# Side-chain changes in a minibinder against a bacterial ABC-type transport auxiliary lipoprotein

Target: MLSVLAGCGYYFPHVYTGPARAIYMPTWKNQTNQLDLDTKLYRSLTLWFQKSSSIEITKTKENADLILAGEIMSIDLPSLSYNVDARATSVKINLMVRFVLKDLKSGEIVWEEPGRLWTQDYAIGSGGVISVDNENRALENIIEDMSEQIYIGSLSRLRRKALKKDEEAKKGQPAATPLPHTTSPAPAAR

Starting minibinder, 64 residues: NEEDRPLDETEELFKEVALRHMKENIPYEEFARAEAFLLDPKLTAAQFRKWMAENWPKYLAARQ

The two are predicted to dock like this:
């Protein structure tokens, strides 16, 4: 299987080979007492971005076209909440994050989430005992879902930007010519 | 101690985003005060973190 992938560049002369964008992803800041969350998130994001043929991960900002920077702002864990019905069968994790995707070459903020809440329910054992294993699994699920959405959202926005540039080139207009795009700066107040 | 360090690259991006959102979404006089505070070259990471904790959640609610 790997040998088939290794031949793709020279065996597919009609395949789009446009420039890969290099992304720099510093480790996310972790404002919580869950010390391994930043590591788990970085690993998950890395695995997702490695799936793309149009984005390559770089270890240096100097060689990067893009930066994805984020912060784990807070987490609410049921294991730390004691005012719970003794017969509860499920509990909820809440995870608040923020992040920014920026094009370092143009200076454009491609995507910003100033604060986004993720939630996940998980079952607790009979007798109302919080299972550390179930809680850890729920945390992993949140991280995986969040990483997927960040990956998909990043690619979608970058693709839309590239398509817009292609439309400008097709008309023969320079992409650098100013457009009256300043008329839609407000995301909700259009 | 991290309290006295300058902002790192991630925090600088968060500051840029915060200022952009505030410029669009709060009264100019309130924005101008926040801008003066956040653009102070002596701003420390601790001061920025405290400011974000105290101010940013209310702007998120206003954006809902």
């Amino acid at each position: 299987m790997l040998s088939v992938l290794a031949g793709c560049g020279y065996y597919f002369p009609h395949v789009y080979t446009g420039p890969a964008r290099a992304i720099y992803m510093p480790t996310w800041k972790n404002q919580t007492n869950q010390l391994d969350l930043d590591t788990k998130l970085y690993r998950s994001l890395t695995l997702w971005f490695q799936k793309s043929s149009s984005i390559e991960i770089t270890k240096t900002k100097e060689n990067a076209d893009l930066i994805l920077a984020g912060e784990i702002m807070s987490i609410d864990l049921p294991s730390l909440s004691y005012n719970v019905d003794a017969r509860a069968t499920s509990v909820k994790i809440n995870l608040m994050v923020r992040f920014v995707l920026k094009d370092l070459k143009s200076g454009e903020i491609v995507w910003e989430e100033p604060g986004r809440l993720w939630t996940q329910d998980y079952a607790i054992g009979s007798g109302g005992v919080i299972s550390v294993d179930n809680e850890n699994r729920a945390l992993e699920n949140i991280i995986e879902d969040m990483s997927e959405q960040i990956y998909i959202g990043s690619l979608s926005r970058l693709r839309r930007k590239a398509l817009k540039k292609d439309e400008e080139a097709k008309k023969g207009q320079p992409a650098a010519t100013p457009l009256p795009h300043t008329t839609s700066p407000a995301p909700a107040a259009r | 101690n991290e309290e006295d360090r300058p902002l790192d690259e991630t925090e600088e991006l968060f500051k840029e985003v915060a200022l952009r959102h505030m410029k669009e979404n709060i009264p100019y006089e309130e924005f101008a005060r926040a801008e003066a505070f956040l653009l102070d070259p002596k701003l420390t990471a601790a001061q920025f973190r405290k400011w974000m904790a105290e101010n940013w959640p209310k702007y998120l609610a206003a954006r809902q």

The target is a bacterial ABC-type transport auxiliary lipoprotein component domain-containing protein, possibly just one domain of it. The site combines strands, carrying target Tyr24, Ile67, Ala69, Val100, Lys102, Ile109 and Glu112, with loops carrying target Lys29 and Pro114. The binder lays helix 1 across the strands, while helix 3 meets the proline.

All structures and outcomes here are computed, and none comes from an experiment. Each round changes the binder that is the running best, initially the starting design.

## The approach to target Lys29

Round 1's Asp8Pro and Arg63Ser variant is predicted to bind less strongly. Binder Asp8, in the loop before helix 1, forms a salt bridge with target Lys29, whereas binder Arg63 in helix 3 has no stable partner. Losing the bridge is a plausible cause, but the variant cannot be placed reliably on the target, and the changes are not tested separately.

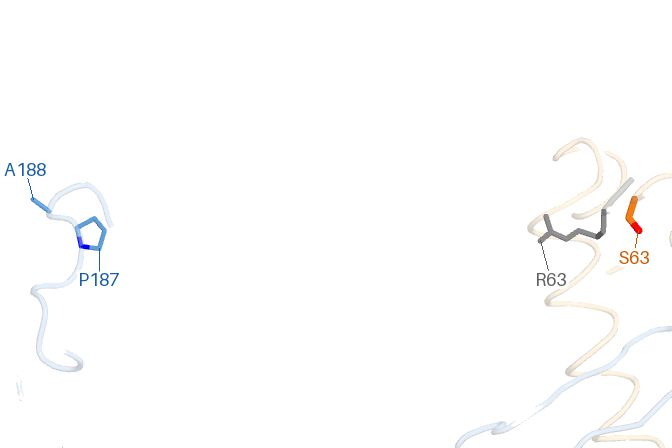
Arg63Ser near target Pro187 and Ala188, with the old side chain gray, the new one orange and target residues blue. The close-ups each come from a single predicted structure, whose polar contacts are dashed; the text counts only contacts that most of the models share.

With Asp8Trp and Glu11Gln in round 2, modelled binding appears greatly diminished. Binder Glu11 in helix 1 normally rests against target Lys29, so both changes remove negative charge from around that lysine. No dependable pose emerges, but I suspect this patch needs its acidic partners.

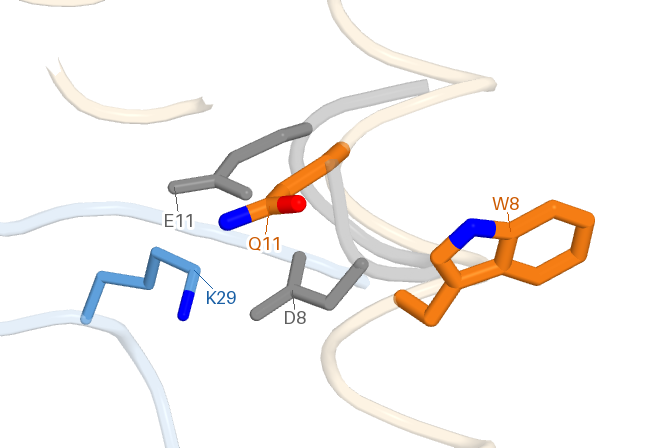
Asp8Trp and Glu11Gln beside target Lys29, with the variant laid onto the earlier design's pose.

Computed for Asp8Glu and Thr10Tyr in round 3: much weaker binding. Position 8 keeps its charge on a longer side chain, while the small binder Thr10, tucked against target Lys29 and Ala69, becomes a bulky aromatic. Crowding or a misplaced carboxylate could be responsible, though the new contacts are uncertain.

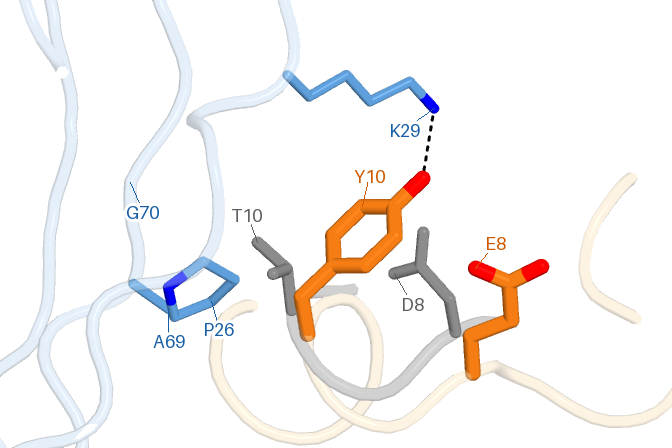
Thr10Tyr and Asp8Glu with target Pro26, Lys29, Ala69 and Gly70.

## The strand surface and the target's Pro114 loop

In round 4, the predicted outcome of Glu16Trp and Trp56Leu is a large loss of binding. Binder Glu16 in helix 1 pairs with target Lys102, and binder Trp56 in helix 3 lies against target Pro114 and hydrogen-bonds to its backbone. The variant's placement is unresolved, but tryptophan cannot supply the charge, and a leucine side chain cannot donate the hydrogen bond.

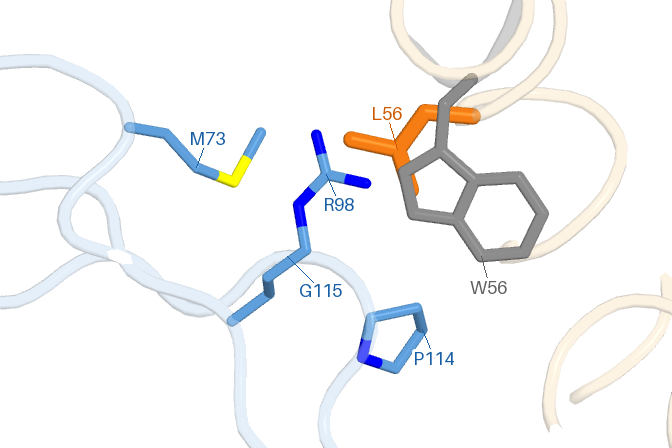
Trp56Leu with target Met73, Arg98, Pro114 and Gly115.

Round 5's binder, bearing Leu13Ala and Arg20Tyr, is expected to stick worse than the running best. Along helix 1, binder Leu13 contacts target Ile67 and Lys102, and binder Arg20 leans on target Ile109. Alanine probably leaves some of that surface uncovered, although without a trustworthy pose the tyrosine is also a suspect.

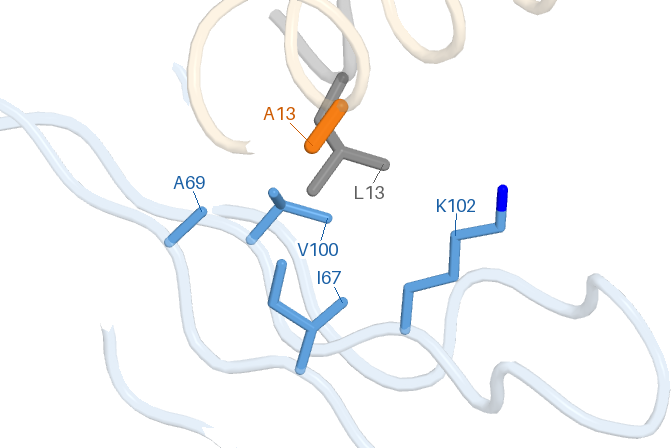
Leu13Ala facing target Ile67, Ala69, Val100 and Lys102.

Basically, Asp8Phe and Trp56Ala in round 6 push predicted binding sharply downward. Phenylalanine cannot form the salt bridge to target Lys29, and alanine has neither the ring nor the indole NH that engages target Pro114. Either loss could explain why the variant finds no convincing position.

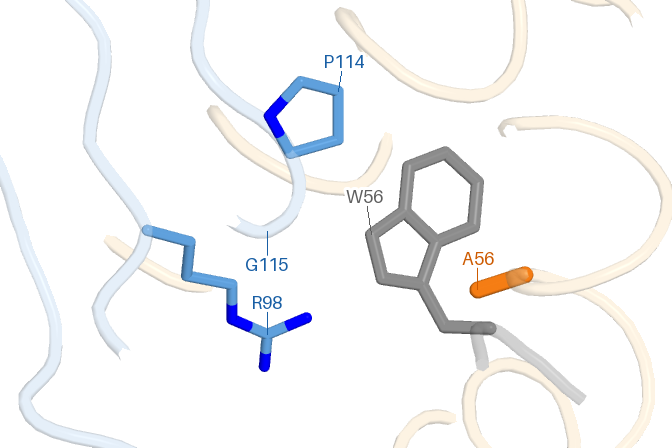
Trp56Ala beside target Arg98, Pro114 and Gly115.

The Leu13Phe and Arg20His variant of round 7 is predicted to bind far less strongly. These are again the positions that meet target Ile67, Lys102 and Ile109, and again the new geometry is unclear. Position 13 may suit a leucine-sized group, with alanine too small and phenylalanine too large. However, both variants also lose binder Arg20, which could explain them equally well.

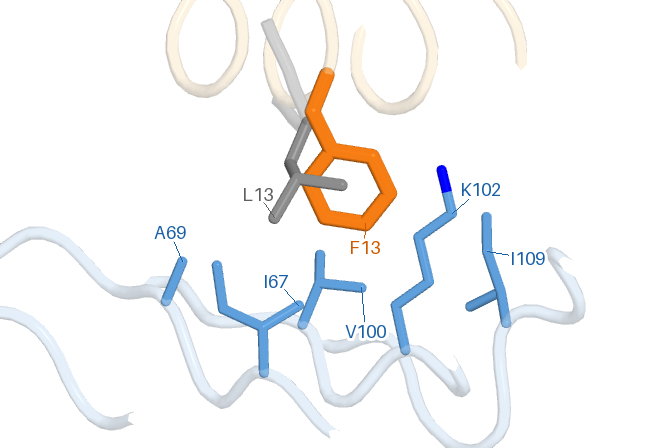
Leu13Phe among target Ile67, Ala69, Val100, Lys102 and Ile109.

In the presence of Glu16Thr and Leu60Asn, round 8's modelled binding appears much diminished. Threonine gives up the charge pairing with target Lys102, while asparagine puts a polar amide where binder Leu60 in helix 3 covers target Pro114. A proline ring generally prefers nonpolar company, though there is no reliable pose to confirm that reading.

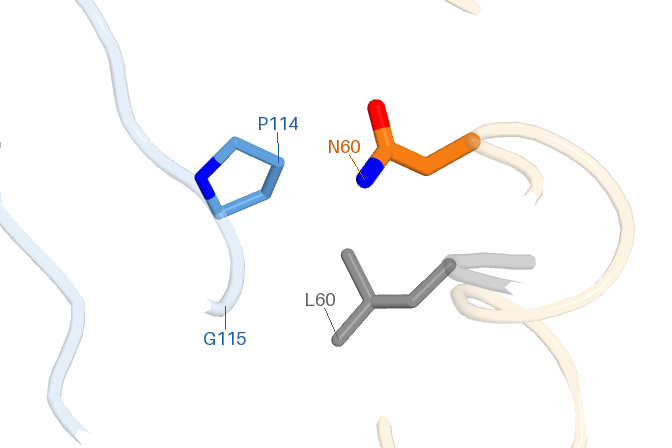
Leu60Asn next to target Pro114 and Gly115.

Computed for Thr10Glu and Phe14Asn in round 9: far weaker binding. Binder Phe14 in helix 1 spreads over target Ala69, Gly70, Glu71, Arg98 and Val100, where the glycine presumably leaves room for a ring. Asparagine would cover this poorly, and glutamate may be too long for position 10. Both are inferences, since the variant's contacts cannot be assigned.

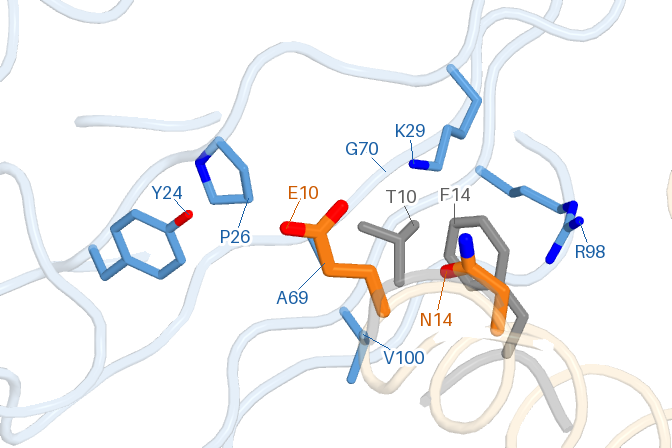
Phe14Asn and Thr10Glu with target Lys29, Ala69, Gly70, Arg98 and Val100.

## Along binder helices 1 and 3

The expected outcome of Lys50Glu and Ala62Arg in round 10 is no real change in binding. Neither helix 3 position keeps a lasting contact with the target before or after, which probably explains why even a charge reversal is tolerated. The starting design remains the running best.

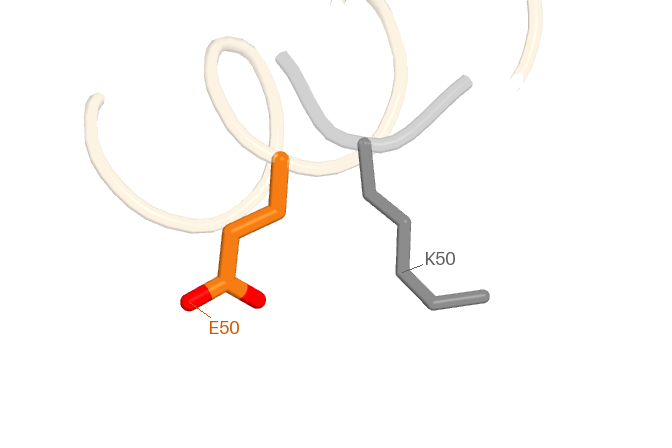
Lys50Glu, with no target residue close enough to be drawn.

In round 11, the binder bearing Val17Phe and Arg49Ala is predicted to stick far worse than the running best. Binder Val17 sits against target Val100, whereas binder Arg49 only grazes target Gln31. A large ring might wedge helix 1 off the strands, but the pose is too uncertain to tell, and losing the arginine may matter too.

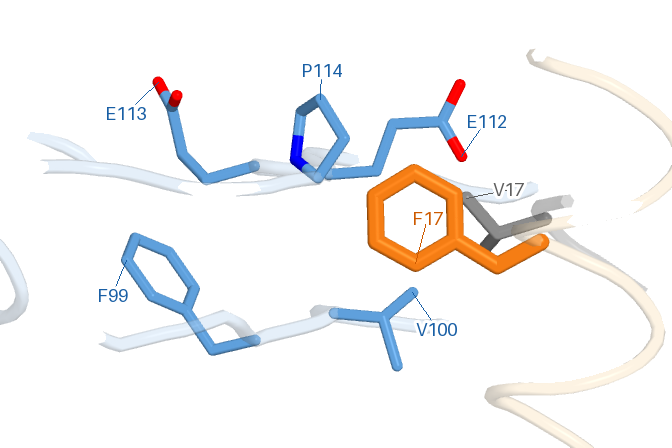
Val17Phe with target Phe99, Val100, Glu112, Glu113 and Pro114.

Round 12's Glu9Asp and His21Arg push computed binding strongly upward. The shorter binder Asp9 keeps the hydrogen bond and packing with target Tyr24 and adds a salt bridge to target Lys61. Binder His21 had touched and hydrogen-bonded to target Glu112; arginine forms a salt bridge there and also reaches target Pro114. Nearby, binder Arg20 gains a hydrogen bond to the backbone of target Gly107. Charge pairing at both ends of helix 1 plausibly helps, and both changes are carried forward.

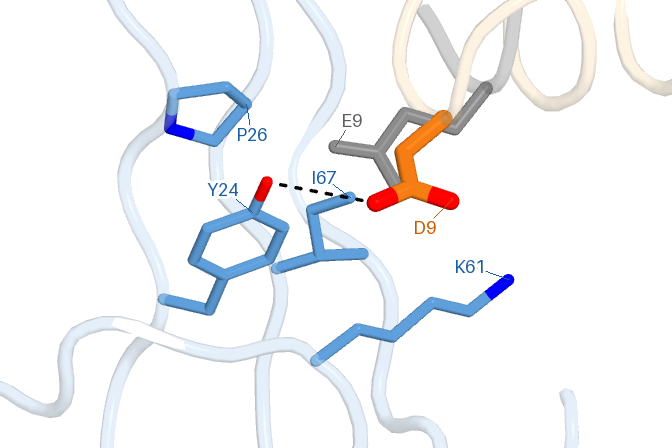
Glu9Asp with target Tyr24, Pro26, Lys61 and Ile67.

## Around target Glu71, Arg98 and Glu112

The Phe14Gln and Arg21Met variant in round 13 is expected to bind far less strongly than the new running best. Methionine cannot keep the salt bridge to target Glu112, and glutamine removes the ring over target Gly70 and its neighbours. No clear binding arrangement results. The parallel with round 9 suggests that the ring matters, though neither round isolates it.

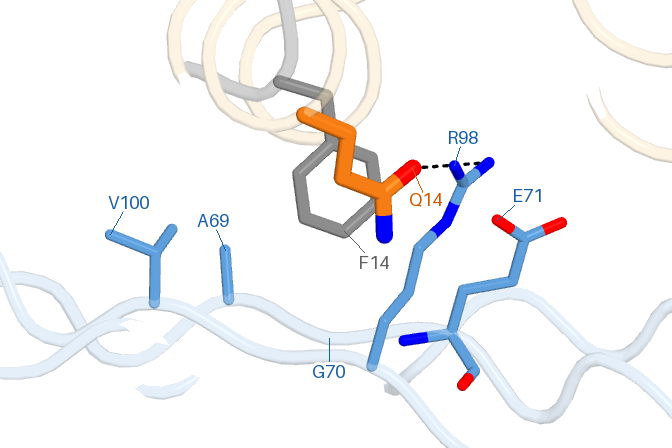
Phe14Gln over target Ala69, Gly70, Glu71, Arg98 and Val100.

With Arg21His and Met52Gln in round 14, modelled binding appears enhanced. The restored binder His21 loses the arginine's contacts with target Glu112 and Pro114 and holds none steadily, but binder Arg63 picks up a salt bridge to that glutamate. In helix 3, binder Gln52 hydrogen-bonds to target Arg98, which methionine only brushed. Binder Glu16 also settles against target Lys102, although binder Arg20 brings its own positive charge near that lysine. The gains seem to outweigh the costs, and this becomes the running best.

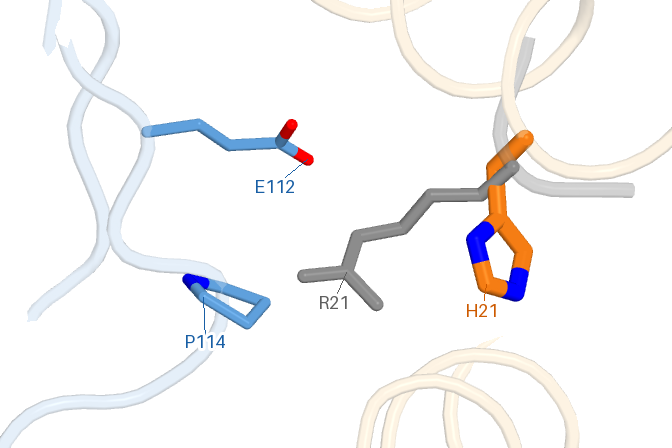
Arg21His beside target Glu112 and Pro114.

Computed for Glu11Trp and Leu60Phe in round 15: weaker binding. Binder Trp11 touches target Lys29 and Glu71 but lacks the salt bridge that glutamate makes to the lysine in the running best. Binder Phe60, despite its size, hardly meets target Pro114. Binder His21 regains its hold on target Glu112, while binder Arg63 loses its bridge there and binder Glu16 loses its packing against target Lys102. The extra bulk apparently fails to repay these losses, and neither change is kept.

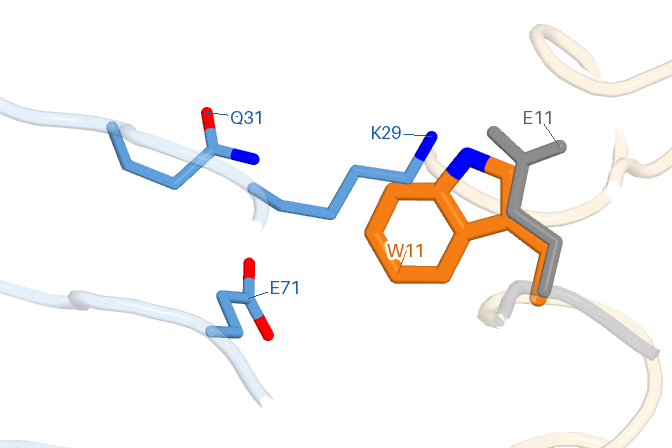
Glu11Trp with target Lys29, Gln31 and Glu71.

In round 16, the predicted outcome of Gln52Met and Leu60Val is a gain in binding. Binder Met52 trades the hydrogen bond for packing against target Arg98, and the compact binder Val60 contacts target Gly115 as well as Pro114. Binder Arg49 gains a salt bridge to target Glu71, at the price of approaching the positive target Lys29 and Arg98. Since methionine made only glancing contact earlier, valine may let helix 3 sit more snugly, but it is not tested alone. Both changes are carried forward.

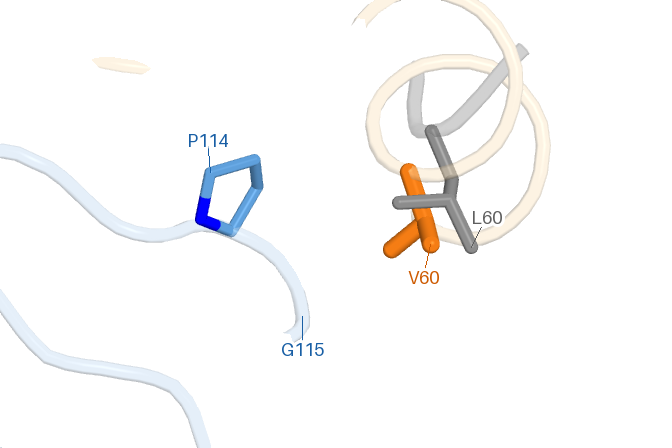
Leu60Val against target Pro114 and Gly115.

Round 17's binder, bearing Phe14Tyr and Arg63Lys, is predicted to stick far worse than the running best. Binder Tyr14 keeps the ring's contacts and adds hydrogen bonds to the backbone of target Ala69, Glu71 and Arg98. Binder Arg63 had been hydrogen-bonding to the backbone of target Glu112 and resting on target Pro114, and lysine sustains neither. Binder Val17 also loses target Ile109, and binder Arg49 loses its bridge to target Glu71. Burying a hydroxyl may cost more than its hydrogen bonds return, or the missing arginine may dominate.

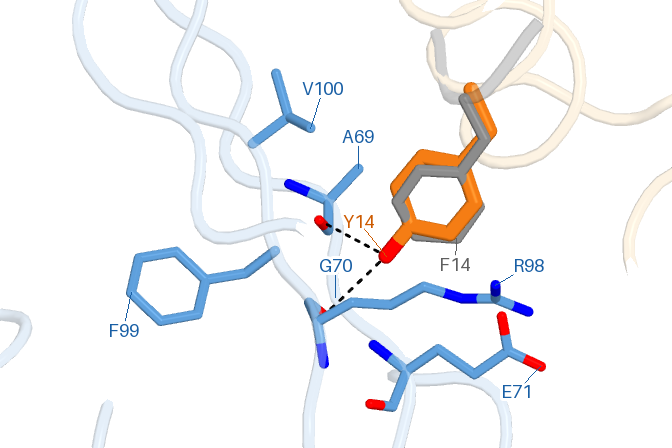
Phe14Tyr with target Ala69, Gly70, Glu71, Arg98, Phe99 and Val100.

## The whole interface

The overall best is the round 16 design, predicted to bind far better than the start. Because positions 21 and 52 return to their original residues, its net changes are Glu9Asp and Leu60Val.

Its sequence: NEEDRPLDDTEELFKEVALRHMKENIPYEEFARAEAFLLDPKLTAAQFRKWMAENWPKYVAARQ

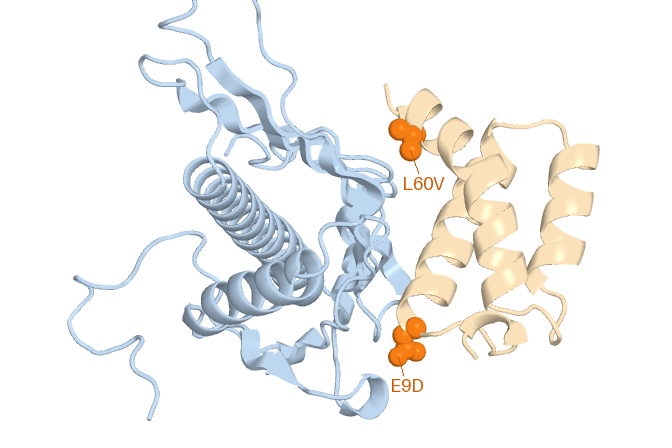
The whole final complex, with the target pale blue, the binder pale orange and the Glu9Asp and Leu60Val side chains as orange spheres.

Every round pairs its changes, so preferences at single positions are inferences. On binder helix 1, the predictions favor Phe14 over target Gly70, surrounded by the modestly sized Thr10, Leu13 and Val17, with Arg20 reaching target Ile109. They also favor acids facing the lysines: binder Asp8 and Glu11 for target Lys29, binder Asp9 for target Lys61, and binder Glu16 for target Lys102.

On binder helix 3, they favor Trp56 and a compact, nonpolar Val60 at target Pro114. Binder Arg49 pairs with target Glu71, binder Met52 lies against target Arg98, and binder Tyr59 and Arg63 hydrogen-bond to target Glu112. Binder positions 50 and 62 look tolerant.

The predictions argue against removing those acids or the Trp56 ring, putting polar groups at binder positions 14 or 60, and placing aromatic rings at binder positions 10, 13, 17 or 60.